# Reading a Helical Surface: An Antibody Against an ESAT-6-like Protein

How does an antibody hold a surface that is greasy in one spot and charged in the next? The target is an ESAT-6-like protein from Eubacteriales. Its binding site lies mostly on helices, where small and oily side chains sit among glutamines and acids, with a short loop stretch carrying a lysine at the edge. A binder must cover the oily parts, satisfy the polar ones and avoid setting like charges against each other.

Target sequence: MADVNNIKLSPEQMEAKAAEFNTRCEEFNQVVSTMRNMVTSLCDEWAGHSSQAFYDQFQSLEPSFTATSDLITSIAQQLRDVSAAMQSIDQEIAGKIGAM

The binder is an antibody Fv. H: marks its heavy chain and L: its light chain, and residues are numbered sequentially along each chain.

Starting design: VH: QVQLQESGPGLVKPSETLSLTCTVSGGSISDARYLWGWIRQPPGKGLEWIGSIFPSGSTSYNPSLKSRVTISVDTSKNQFSLKMNSMTAADTAVYYCARERLVKDEGDDVTLFSYIDYWGQGTLVTVSS VL: QSALTQPPSVSGAPGQRVAISCTGSSANIGADYGVHWYQQLPRTAPKLLIYGNSKRASGVPDRFSGSQSGTSASLVITGLQPEDEADYFCQSGGFFLTPQVFGTGTKVTVL

Predicted complex (target, then binder):
């Protein structure tokens, strides 16, 4: 079992994890799209006022789906930002050692 | 030497939007080692983190403020900005911009962290009632 | 969790030792993102004192030290000087989904 307190991630590992989160985000968006289609189809076959109320209830979840997708995308981007920061820090250290 | 300077109105009416800009000199806002943050301090009170932004535009916000805060970066002007909607008297505070340095700590179990290495002078924003 | 808990004030005579606690939770200090300390002299902006639990910023005297254990951290000032009279804030939090959180602040009074 990995010791999470001693994990050292390379820039390449961070970027690989970022790509994984982007893939999970695509999968999440596809699940949401599938559910939206299922709700729409169910409401097409379901007559009356209760069908509209059910549809409206599902629509009230859309901000949560958007927030979840944005969160996953943000995690991926922040991993890339940290990768860029680590590379820049490593170059700074190498430059100081070389100047000595 | 990096310097940070807040600018914007010192007085905002209730329900209106605060807009502040931080101008960075002596360094580049595009430098990947750094994030750029906003912090506030009500008079005689403690510090509250508002949010931070990477040079890429990626943001993190205080959950209690997130619904009304937007932080943005303009790399061509070497500036970053804060907008805060729906201001109330409780938002009266000194607003600081800050530079945060991301580092890897090899001496502790903390591997990745950020800390504020430079603060702006602060600008008092009063929300008049 | 909106703030880390610090004592409102501590005091000591010149030359004495004072300690400032900073108590958080598993979501912040306990997640090992590092605890940072800032000194705020009256009517000035804060300045960095300690970062990464125990590292002193450039120019900070040896009499300032920091530590972290579990969900708590501590700032210790030995050899207390009159110029150490200030407000001290701890901070914890990570770089993404973990919010940055400041402590409630501690006023150090030098008698």
């Amino acid at each position: 079992m990995a010791d999470v307190n001693n994990i050292k991630l390379s820039p390449e590992q961070m970027e690989a994890k970022a790509a994984e989160f982007n893939t999970r985000c695509e999968e999440f968006n596809q699940v949401v799209s599938t559910m939206r289609n299922m709700v729409t189809s169910l409401c097409d076959e379901w007559a009356g006022h209760s069908s509209q109320a059910f549809y409206d209830q599902f629509q009230s979840l859309e901000p949560s789906f958007t927030a979840t997708s944005d969160l996953i995308t943000s995690i991926a981007q922040q991993l890339r930002d940290v990768s860029a920061a680590m590379q820049s820090i490593d170059q700074e250290i190498a430059g100081k050692i070389g100047a000595m | 030497q990096v310097q940070l300077q807040e600018s914007g109105p010192g007085l905002v009416k209730p329900s209106e939007t605060l807009s502040l800009t931080c101008t960075v000199s002596g360094g580049s806002i595009s430098d990947a080692r750094y994030l750029w943050g906003w912090i506030r301090q009500p008079p005689g009170k403690g510090l509250e983190w508002i949010g931070s932004i990477f040079p890429s535009g990626s943001t993190s916000y205080n959950p209690s403020l997130k619904s009304r805060v937007t932080i943005s970066v303009d790399t061509s002007k070497n500036q970053f900005s804060l907008k805060m909607n729906s201001m109330t008297a409780a938002d009266t505070a000194v607003y600081y911009c800050a530079r945060e340095r991301l580092v890897k700590d090899e001496g502790d179990d903390v591997t990745l962290f950020s800390y504020i290495d430079y603060w702006g002078q602060g600008t008092l924003v009063t929300v008049s009632s | 969790q909106s703030a880390l808990t610090q004592p409102p004030s501590v005091s000591g005579a010149p030359g004495q030792r004072v300690a400032i606690s900073c108590t958080g939770s598993s979501a912040n200090i306990g997640a090992d993102y590092g605890v940072h300390w800032y000194q705020q002299l009256p009517r000035t902006a804060p300045k960095l004192l300690i970062y990464g639990n125990s590292k002193r910023a450039s120019g900070v005297p040896d009499r300032f030290s920091g530590s972290q254990s579990g969900t708590s951290a501590s700032l210790v000032i030995t050899g207390l000087q009159p110029e150490d009279e200030a407000d001290y804030f701890c901070q914890s939090g990570g770089f993404f989904l973990t919010p940055q959180v400041f402590g409630t602040g501690t006023k150090v009074t030098v008698l």

In the starting model, H:Arg33 and H:Arg101 form salt bridges with target Glu92. H:Phe54 and H:Ser56 meet target Asp81, while L:Phe95 and L:Phe96 cover target Val82, Gln78 and Leu79. Structures and verdicts alike are computed, with every judgement about binding coming from a predicted interface score and none from an experiment.

Each trial changes the template, the best design so far.

## 1. L:Y33N

What happens when the tyrosine in the first light-chain loop becomes asparagine?

Prediction: the replacement is tolerated, ranking level with the template. L:Tyr33 has no steady target contact, whereas L:Asn33 packs against target Asn5. Perhaps one small polar contact at the edge adds too little to matter. The template stays as it was.

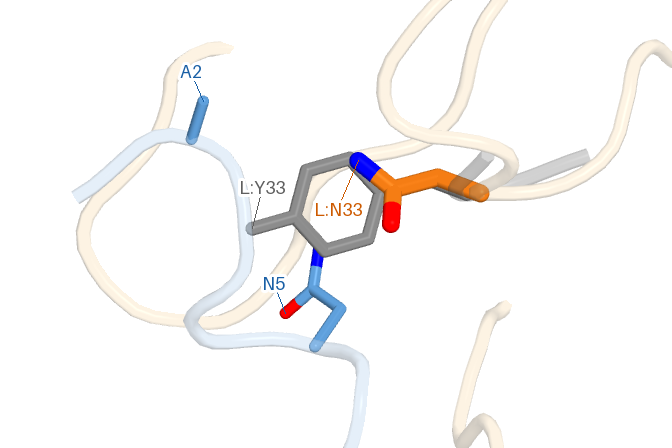
L:Y33N near target Ala2 and Asn5, with the old side chain in gray, the new one in orange and target residues in blue. Dashes in these pictures mark polar contacts in a single prediction; a bond that most other predictions lack is treated as absent in the text.

## 2. H:V103P

What does proline do in place of valine in the third heavy-chain loop?

Prediction: this replacement is expected to make a stronger binder. H:Val103 only grazes target Ile89, and H:Pro103 touches nothing steadily. The gains are in its neighbors: H:Arg101 now packs on Ile89 and H:Lys104 on target Asp90. Proline's rigidity may favor a different loop shape, though that is an inference. H:Pro103 joins the template.

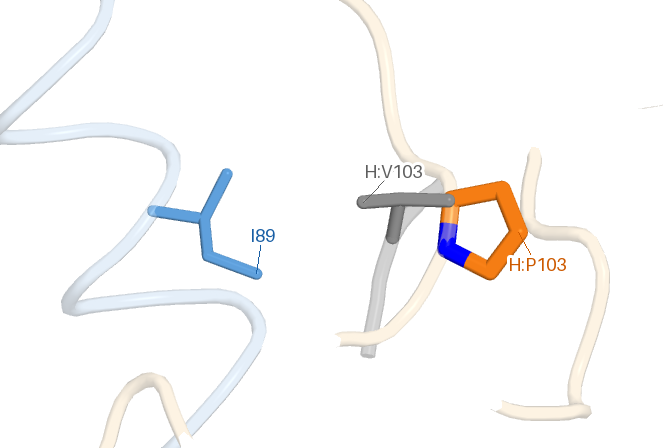
H:V103P beside target Ile89.

## 3. H:S60N + L:G34N

Can two asparagines, one in the second heavy-chain loop and one in the first light-chain loop, improve the template?

Prediction: the pair ranks higher. H:Asn60 keeps the hydrogen bond to target Gln78 that H:Ser60 made, and position L:34 has no steady contact before or after. Around them, H:Phe54 and H:Ser58 gain contacts with Gln78, and H:Leu112 reaches target Val82, while H:Lys104 loses Asp90 and L:Leu97 loses target Leu71. An amide plausibly suits the polar Gln78, but the two effects cannot be separated. Both replacements are carried forward.

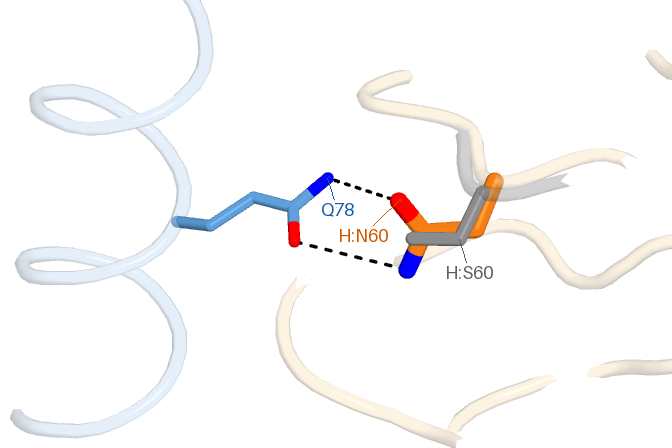
H:S60N beside target Gln78.

## 4. H:F54Y + L:Y33N

What if the aromatic ring at H:54 gains a hydroxyl while L:33 becomes asparagine?

Prediction: together they are expected to give a weaker binder. H:Phe54 packs on target Gln78 and Asp81, but H:Tyr54 keeps only Asp81 in this model. L:33 makes no steady contact either way. H:Arg33 also loses its contacts with target Ile97 and the backbone of Gly98, and H:Asp109 loses target Asn6. The lost contacts may explain the drop, but not which replacement caused it. Neither is kept.

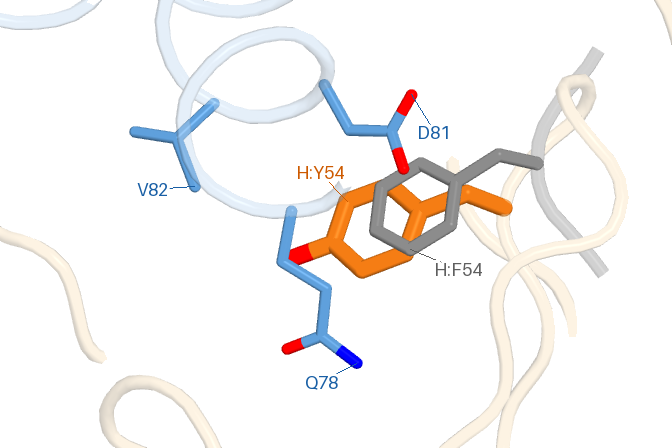
H:F54Y near target Gln78, Asp81 and Val82.

## 5. H:F54Y + H:P103V

How does the same tyrosine fare when H:103 returns to valine?

Prediction: this combination is superior by the score. H:Tyr54 now packs on both Gln78 and Asp81, as H:Phe54 did, and H:Val103 again grazes Ile89. H:Ser58 gains target Gln77, H:Val110 gains target Lys8 and H:Leu112 gains target Met86, at the cost of H:Asp109's salt bridge with Lys8. Tyrosine pairs an aromatic face with a polar group, which plausibly suits this mixed patch, but the credit is shared. The new template carries H:Tyr54 and H:Val103.

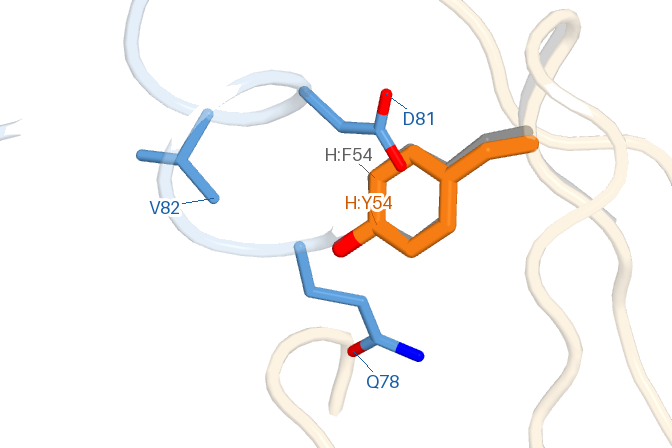
H:F54Y, in its pairing with H:P103V, near target Gln78, Asp81 and Val82.

## 6. H:S58F + H:L112W

Is there room for bigger aromatics at H:58, in the second heavy-chain loop, and H:112, in the third?

Prediction: the pair is severely damaging. In the template, H:Ser58 packs on Gln77 and hydrogen-bonds to Gln78, while H:Leu112 packs on Met86. The model of the double variant is too uncertain to read new contacts from. Both side chains are much larger than those they replace, so crowding is a reasonable suspicion, no more. The template is unchanged.

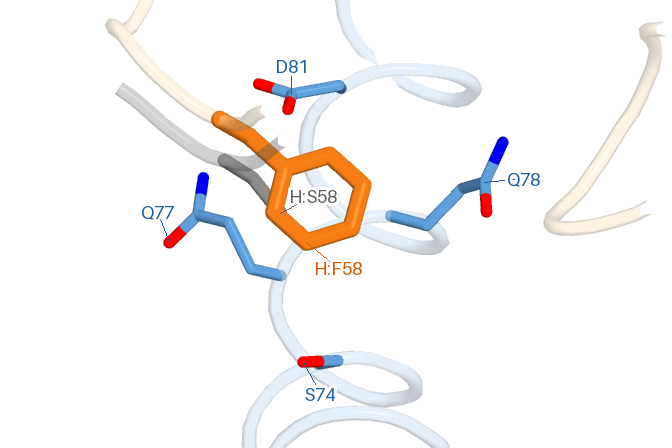
H:S58F near target Ser74, Gln77, Gln78 and Asp81.

## 7. H:S56D + L:D32N

What follows from adding an acid at H:56, in the second heavy-chain loop, and removing one at L:32, in the first light-chain loop?

Prediction: binding is expected to be far weaker. H:Ser56 packs on Gln77 and hydrogen-bonds to Asp81; H:Asp56 instead sets a negative charge close to that same acid. L:Asp32 gives up its hydrogen bond to Asn5 on becoming asparagine, and L:Phe95 comes away from Val82. Repulsion between the two acids is a likely contributor, although this pair alone cannot prove it. Neither replacement is kept.

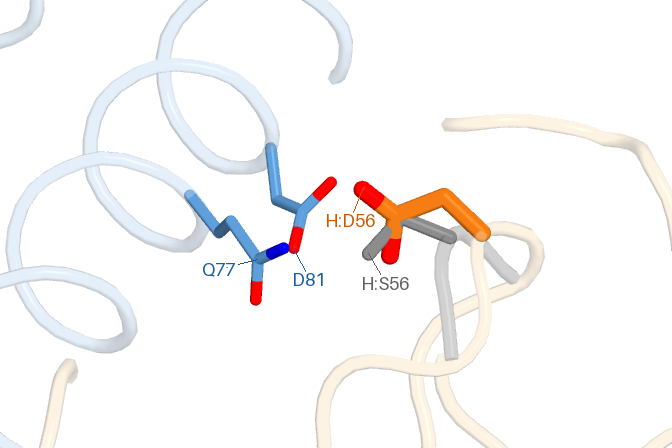
H:S56D near target Gln77 and Asp81.

## 8. H:V110A

Does trimming valine to alanine in the third heavy-chain loop matter?

Prediction: it makes no real difference. H:Val110 packs on Lys8, and so does H:Ala110. The smaller side chain seems to be enough for this contact. The template keeps valine.

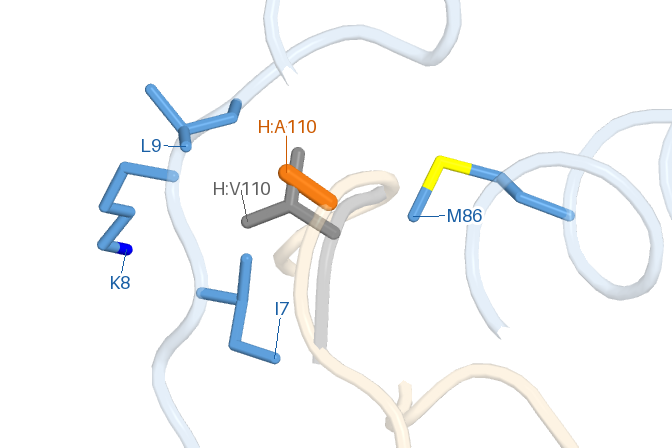
H:V110A near target Ile7, Lys8, Leu9 and Met86.

## 9. H:Y54F + H:N60S

Both positions are in the second heavy-chain loop. What if they return to their starting residues?

Prediction: the double reversal ranks far lower. H:Tyr54 packs on Gln78 and Asp81, while H:Phe54 holds only Asp81. H:Asn60 bonds to Gln78, and H:Ser60 has no steady contact. H:Ser58 also swaps its Gln78 hydrogen bond for one to Asp81, and L:Leu97 leaves target Ser74. Weaker engagement of Gln78 may be the common thread, but the two causes stay entangled. The template stands.

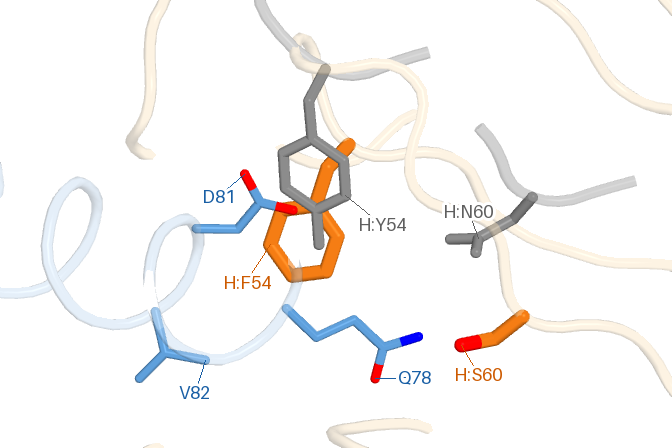
H:Y54F + H:N60S near target Gln78, Asp81 and Val82.

## 10. H:D108S + H:D109S

Are two neighboring acids in the third heavy-chain loop needed, or will serines do?

Prediction: the serines are tolerated, with no meaningful change in rank. H:Asp108 only grazes Lys8, and H:Ser108 loses even that. Position H:109 brushes Met86 either way. L:Asp32 picks up target Asp3 and Asn6, and L:Gly94 bonds to Asn5 through its backbone. Side chains with so little contact probably contribute little. The template keeps both acids.

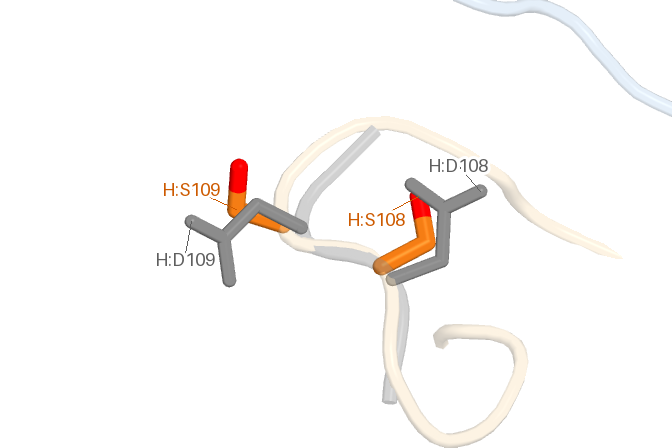
H:D108S + H:D109S, with the old binder laid onto the new pose and no target residue close enough to be drawn.

## 11. L:D32T

What if the acid at L:32 becomes threonine, with nothing else altered?

Prediction: binding is expected to hold steady. L:Asp32 hydrogen-bonds to Asn5 and L:Thr32 makes no steady contact, so the lost bond appears to be worth little. The template is not updated.

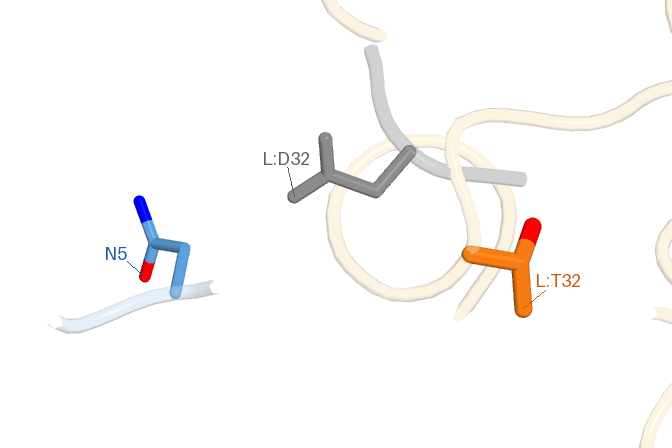
L:D32T beside target Asn5.

## 12. H:N60Y + H:L112V

Can tyrosine serve at H:60 while leucine shrinks to valine at H:112?

Prediction: the pair is strongly damaging. H:Tyr60 packs on Gln78 and hydrogen-bonds to its backbone, where H:Asn60 made a hydrogen bond. H:Leu112 packs on Met86, but H:Val112 has no steady contact. H:Ser58 leaves Gln77 and Gln78 for Asp81, and the backbone bond from H:Thr59 to Gln78 disappears. Valine's smaller oily surface may be part of the problem; the pairing hides how much. The template holds.

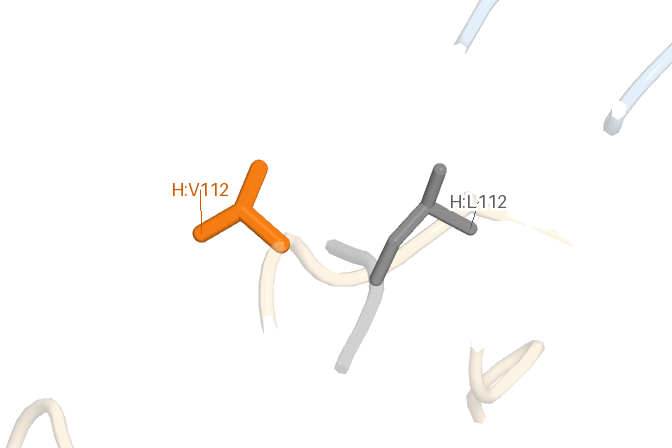
H:L112V, with the old binder laid onto the new pose and no target residue close enough to be drawn.

## 13. H:L102W + H:V110H

What do two larger rings do in the third heavy-chain loop?

Prediction: they are expected to weaken binding. H:Leu102 only skims target Ala85 and Ile89, while H:Trp102 packs on Val82 and Ala85. H:His110 still packs on Lys8, as valine did. Meanwhile H:Ser58 loses Gln77, L:Phe95 loses Val82 and L:Leu97 loses Ser74. The bulkier side chains may disturb these neighbors, but neither can be singled out. Both are dropped.

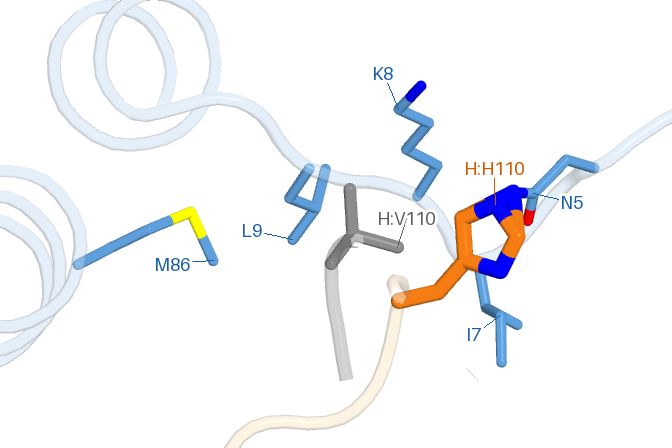
H:V110H near target Asn5, Ile7, Lys8, Leu9 and Met86.

## 14. H:S58R + H:R101V

What if arginine appears at H:58 and disappears from H:101, in the third heavy-chain loop?

Prediction: this is far inferior by the score. H:Ser58 packs on Gln77 and bonds to Gln78, and H:Arg101 forms a salt bridge with Glu92. The new arrangement is too poorly defined to interpret. Valine cannot replace arginine's charge opposite Glu92, which may contribute, but the larger H:Arg58 is an equally open suspect. The template remains.

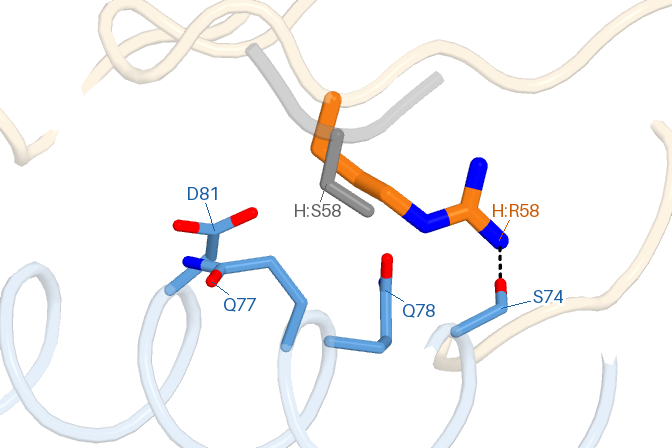
H:S58R near target Ser74, Gln77, Gln78 and Asp81.

## 15. L:D32G + L:F96Q

What happens when L:32 becomes glycine and L:96, in the third light-chain loop, swaps phenylalanine for glutamine?

Prediction: the pair ranks lower. L:Gly32 barely reaches Asn5. L:Phe96 packs on Gln78 and Leu79, while L:Gln96 only skims Gln78 and Val82, and H:Ser58 loses Gln77. Since threonine at L:32 was tolerated, the lost aromatic surface is the likelier cause, though not an isolated one. Neither replacement enters the template.

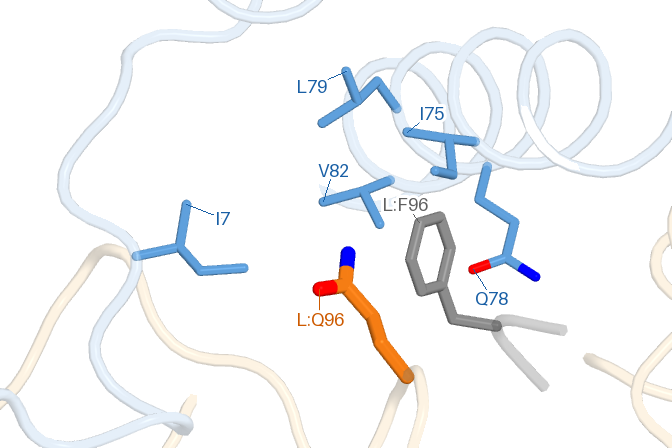
L:F96Q near target Ile7, Ile75, Gln78, Leu79 and Val82.

## 16. H:Y54H

Can histidine, a smaller and more polar ring, replace tyrosine at H:54?

Prediction: on its own, this replacement is highly damaging. H:Tyr54 packs on Gln78 and Asp81; H:His54 keeps only Asp81. H:Ser58 and H:Thr59 lose their bonds to Gln78, despite new contacts from H:Ser58 and L:Phe96 to Asp81 and from H:Lys104 to Met86. The smaller ring probably covers the patch less well. Tyrosine stays.

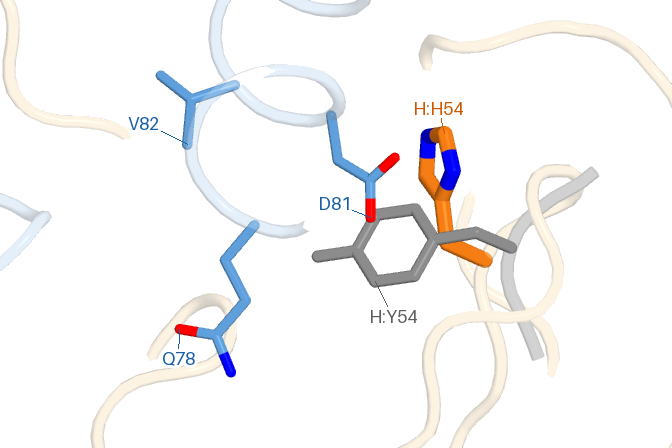
H:Y54H near target Gln78, Asp81 and Val82.

## 17. H:D108S

What does serine do at H:108 when H:109 keeps its acid?

Prediction: the change is neutral. H:Asp108 merely grazes Lys8, and H:Ser108 has no steady contact. So slight a touch probably adds little, despite the opposite charges. The template is retained.

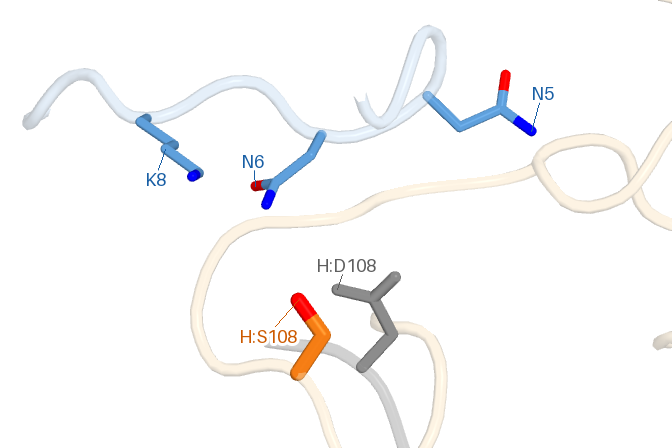
H:D108S near target Asn5, Asn6 and Lys8.

## 18. H:Y54S

Is a small hydroxyl side chain enough at H:54?

Prediction: serine is expected to be a far weaker binder. H:Tyr54 packs on both Gln78 and Asp81, while H:Ser54 makes a hydrogen bond to Asp81 alone. H:Ser56 gains a bond to Gln77 and L:Phe96 gains Val82, but H:Ser58 and H:Thr59 again lose Gln78. Polarity without the aromatic surface seems insufficient. The template is final as it stands.

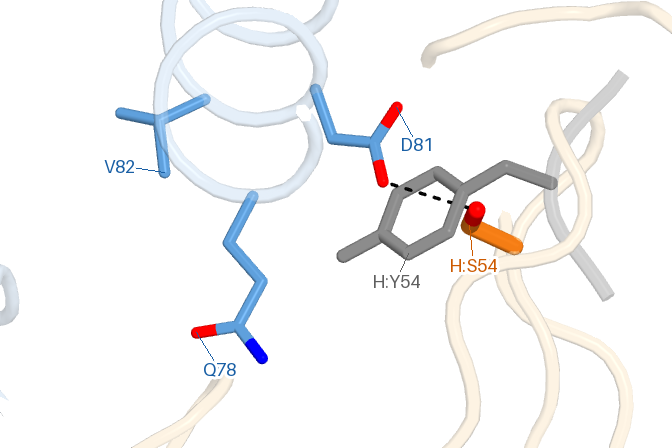
H:Y54S near target Gln78, Asp81 and Val82.

## The final design

The best design is the template set in trial 5. It differs from the start by H:F54Y, H:S60N and L:G34N, and is predicted to bind far more strongly.

Final design: VH: QVQLQESGPGLVKPSETLSLTCTVSGGSISDARYLWGWIRQPPGKGLEWIGSIYPSGSTNYNPSLKSRVTISVDTSKNQFSLKMNSMTAADTAVYYCARERLVKDEGDDVTLFSYIDYWGQGTLVTVSS VL: QSALTQPPSVSGAPGQRVAISCTGSSANIGADYNVHWYQQLPRTAPKLLIYGNSKRASGVPDRFSGSQSGTSASLVITGLQPEDEADYFCQSGGFFLTPQVFGTGTKVTVL

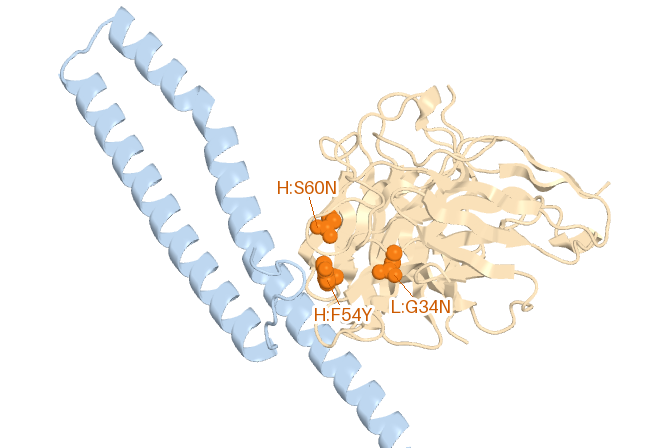
The whole final complex, with the target in pale blue, the binder in pale orange and the side chains that differ from the start as orange spheres.

## What this target wants from a binder

The predictions favor a second heavy-chain loop that engages Gln77, Gln78 and Asp81 together. Position H:54 has the clearest evidence: tyrosine is preferred, and histidine and serine each fail badly alone. Phenylalanine also fared much worse, but only alongside H:N60S. Asparagine looks best at H:60, though every test there was paired.

Small, polar serines suit H:56 and H:58. The predictions advise against an acid at H:56, beside Asp81, and against large side chains at H:58, with the caution that each came with a second replacement.

Oily contacts matter too. Leucine at H:112 covers Met86, and both tryptophan and valine appeared in much weaker pairs. Phenylalanine at L:96 seems better than glutamine over Gln78 and Leu79. Opposite Glu92, the positive charges of H:Arg33 and H:Arg101 make chemical sense, but H:33 was never varied and H:101 only in a pair.

Other positions look forgiving. H:108 accepts serine, H:110 accepts alanine and L:32 accepts threonine, while H:109 accepts serine together with H:108. Position H:103 remains unsettled, since proline helped in one template and valine returned in a better pair. The broad lesson is to protect the aromatic and polar contacts around Gln78 and Asp81 first, and to spend variation at the lightly touching edge.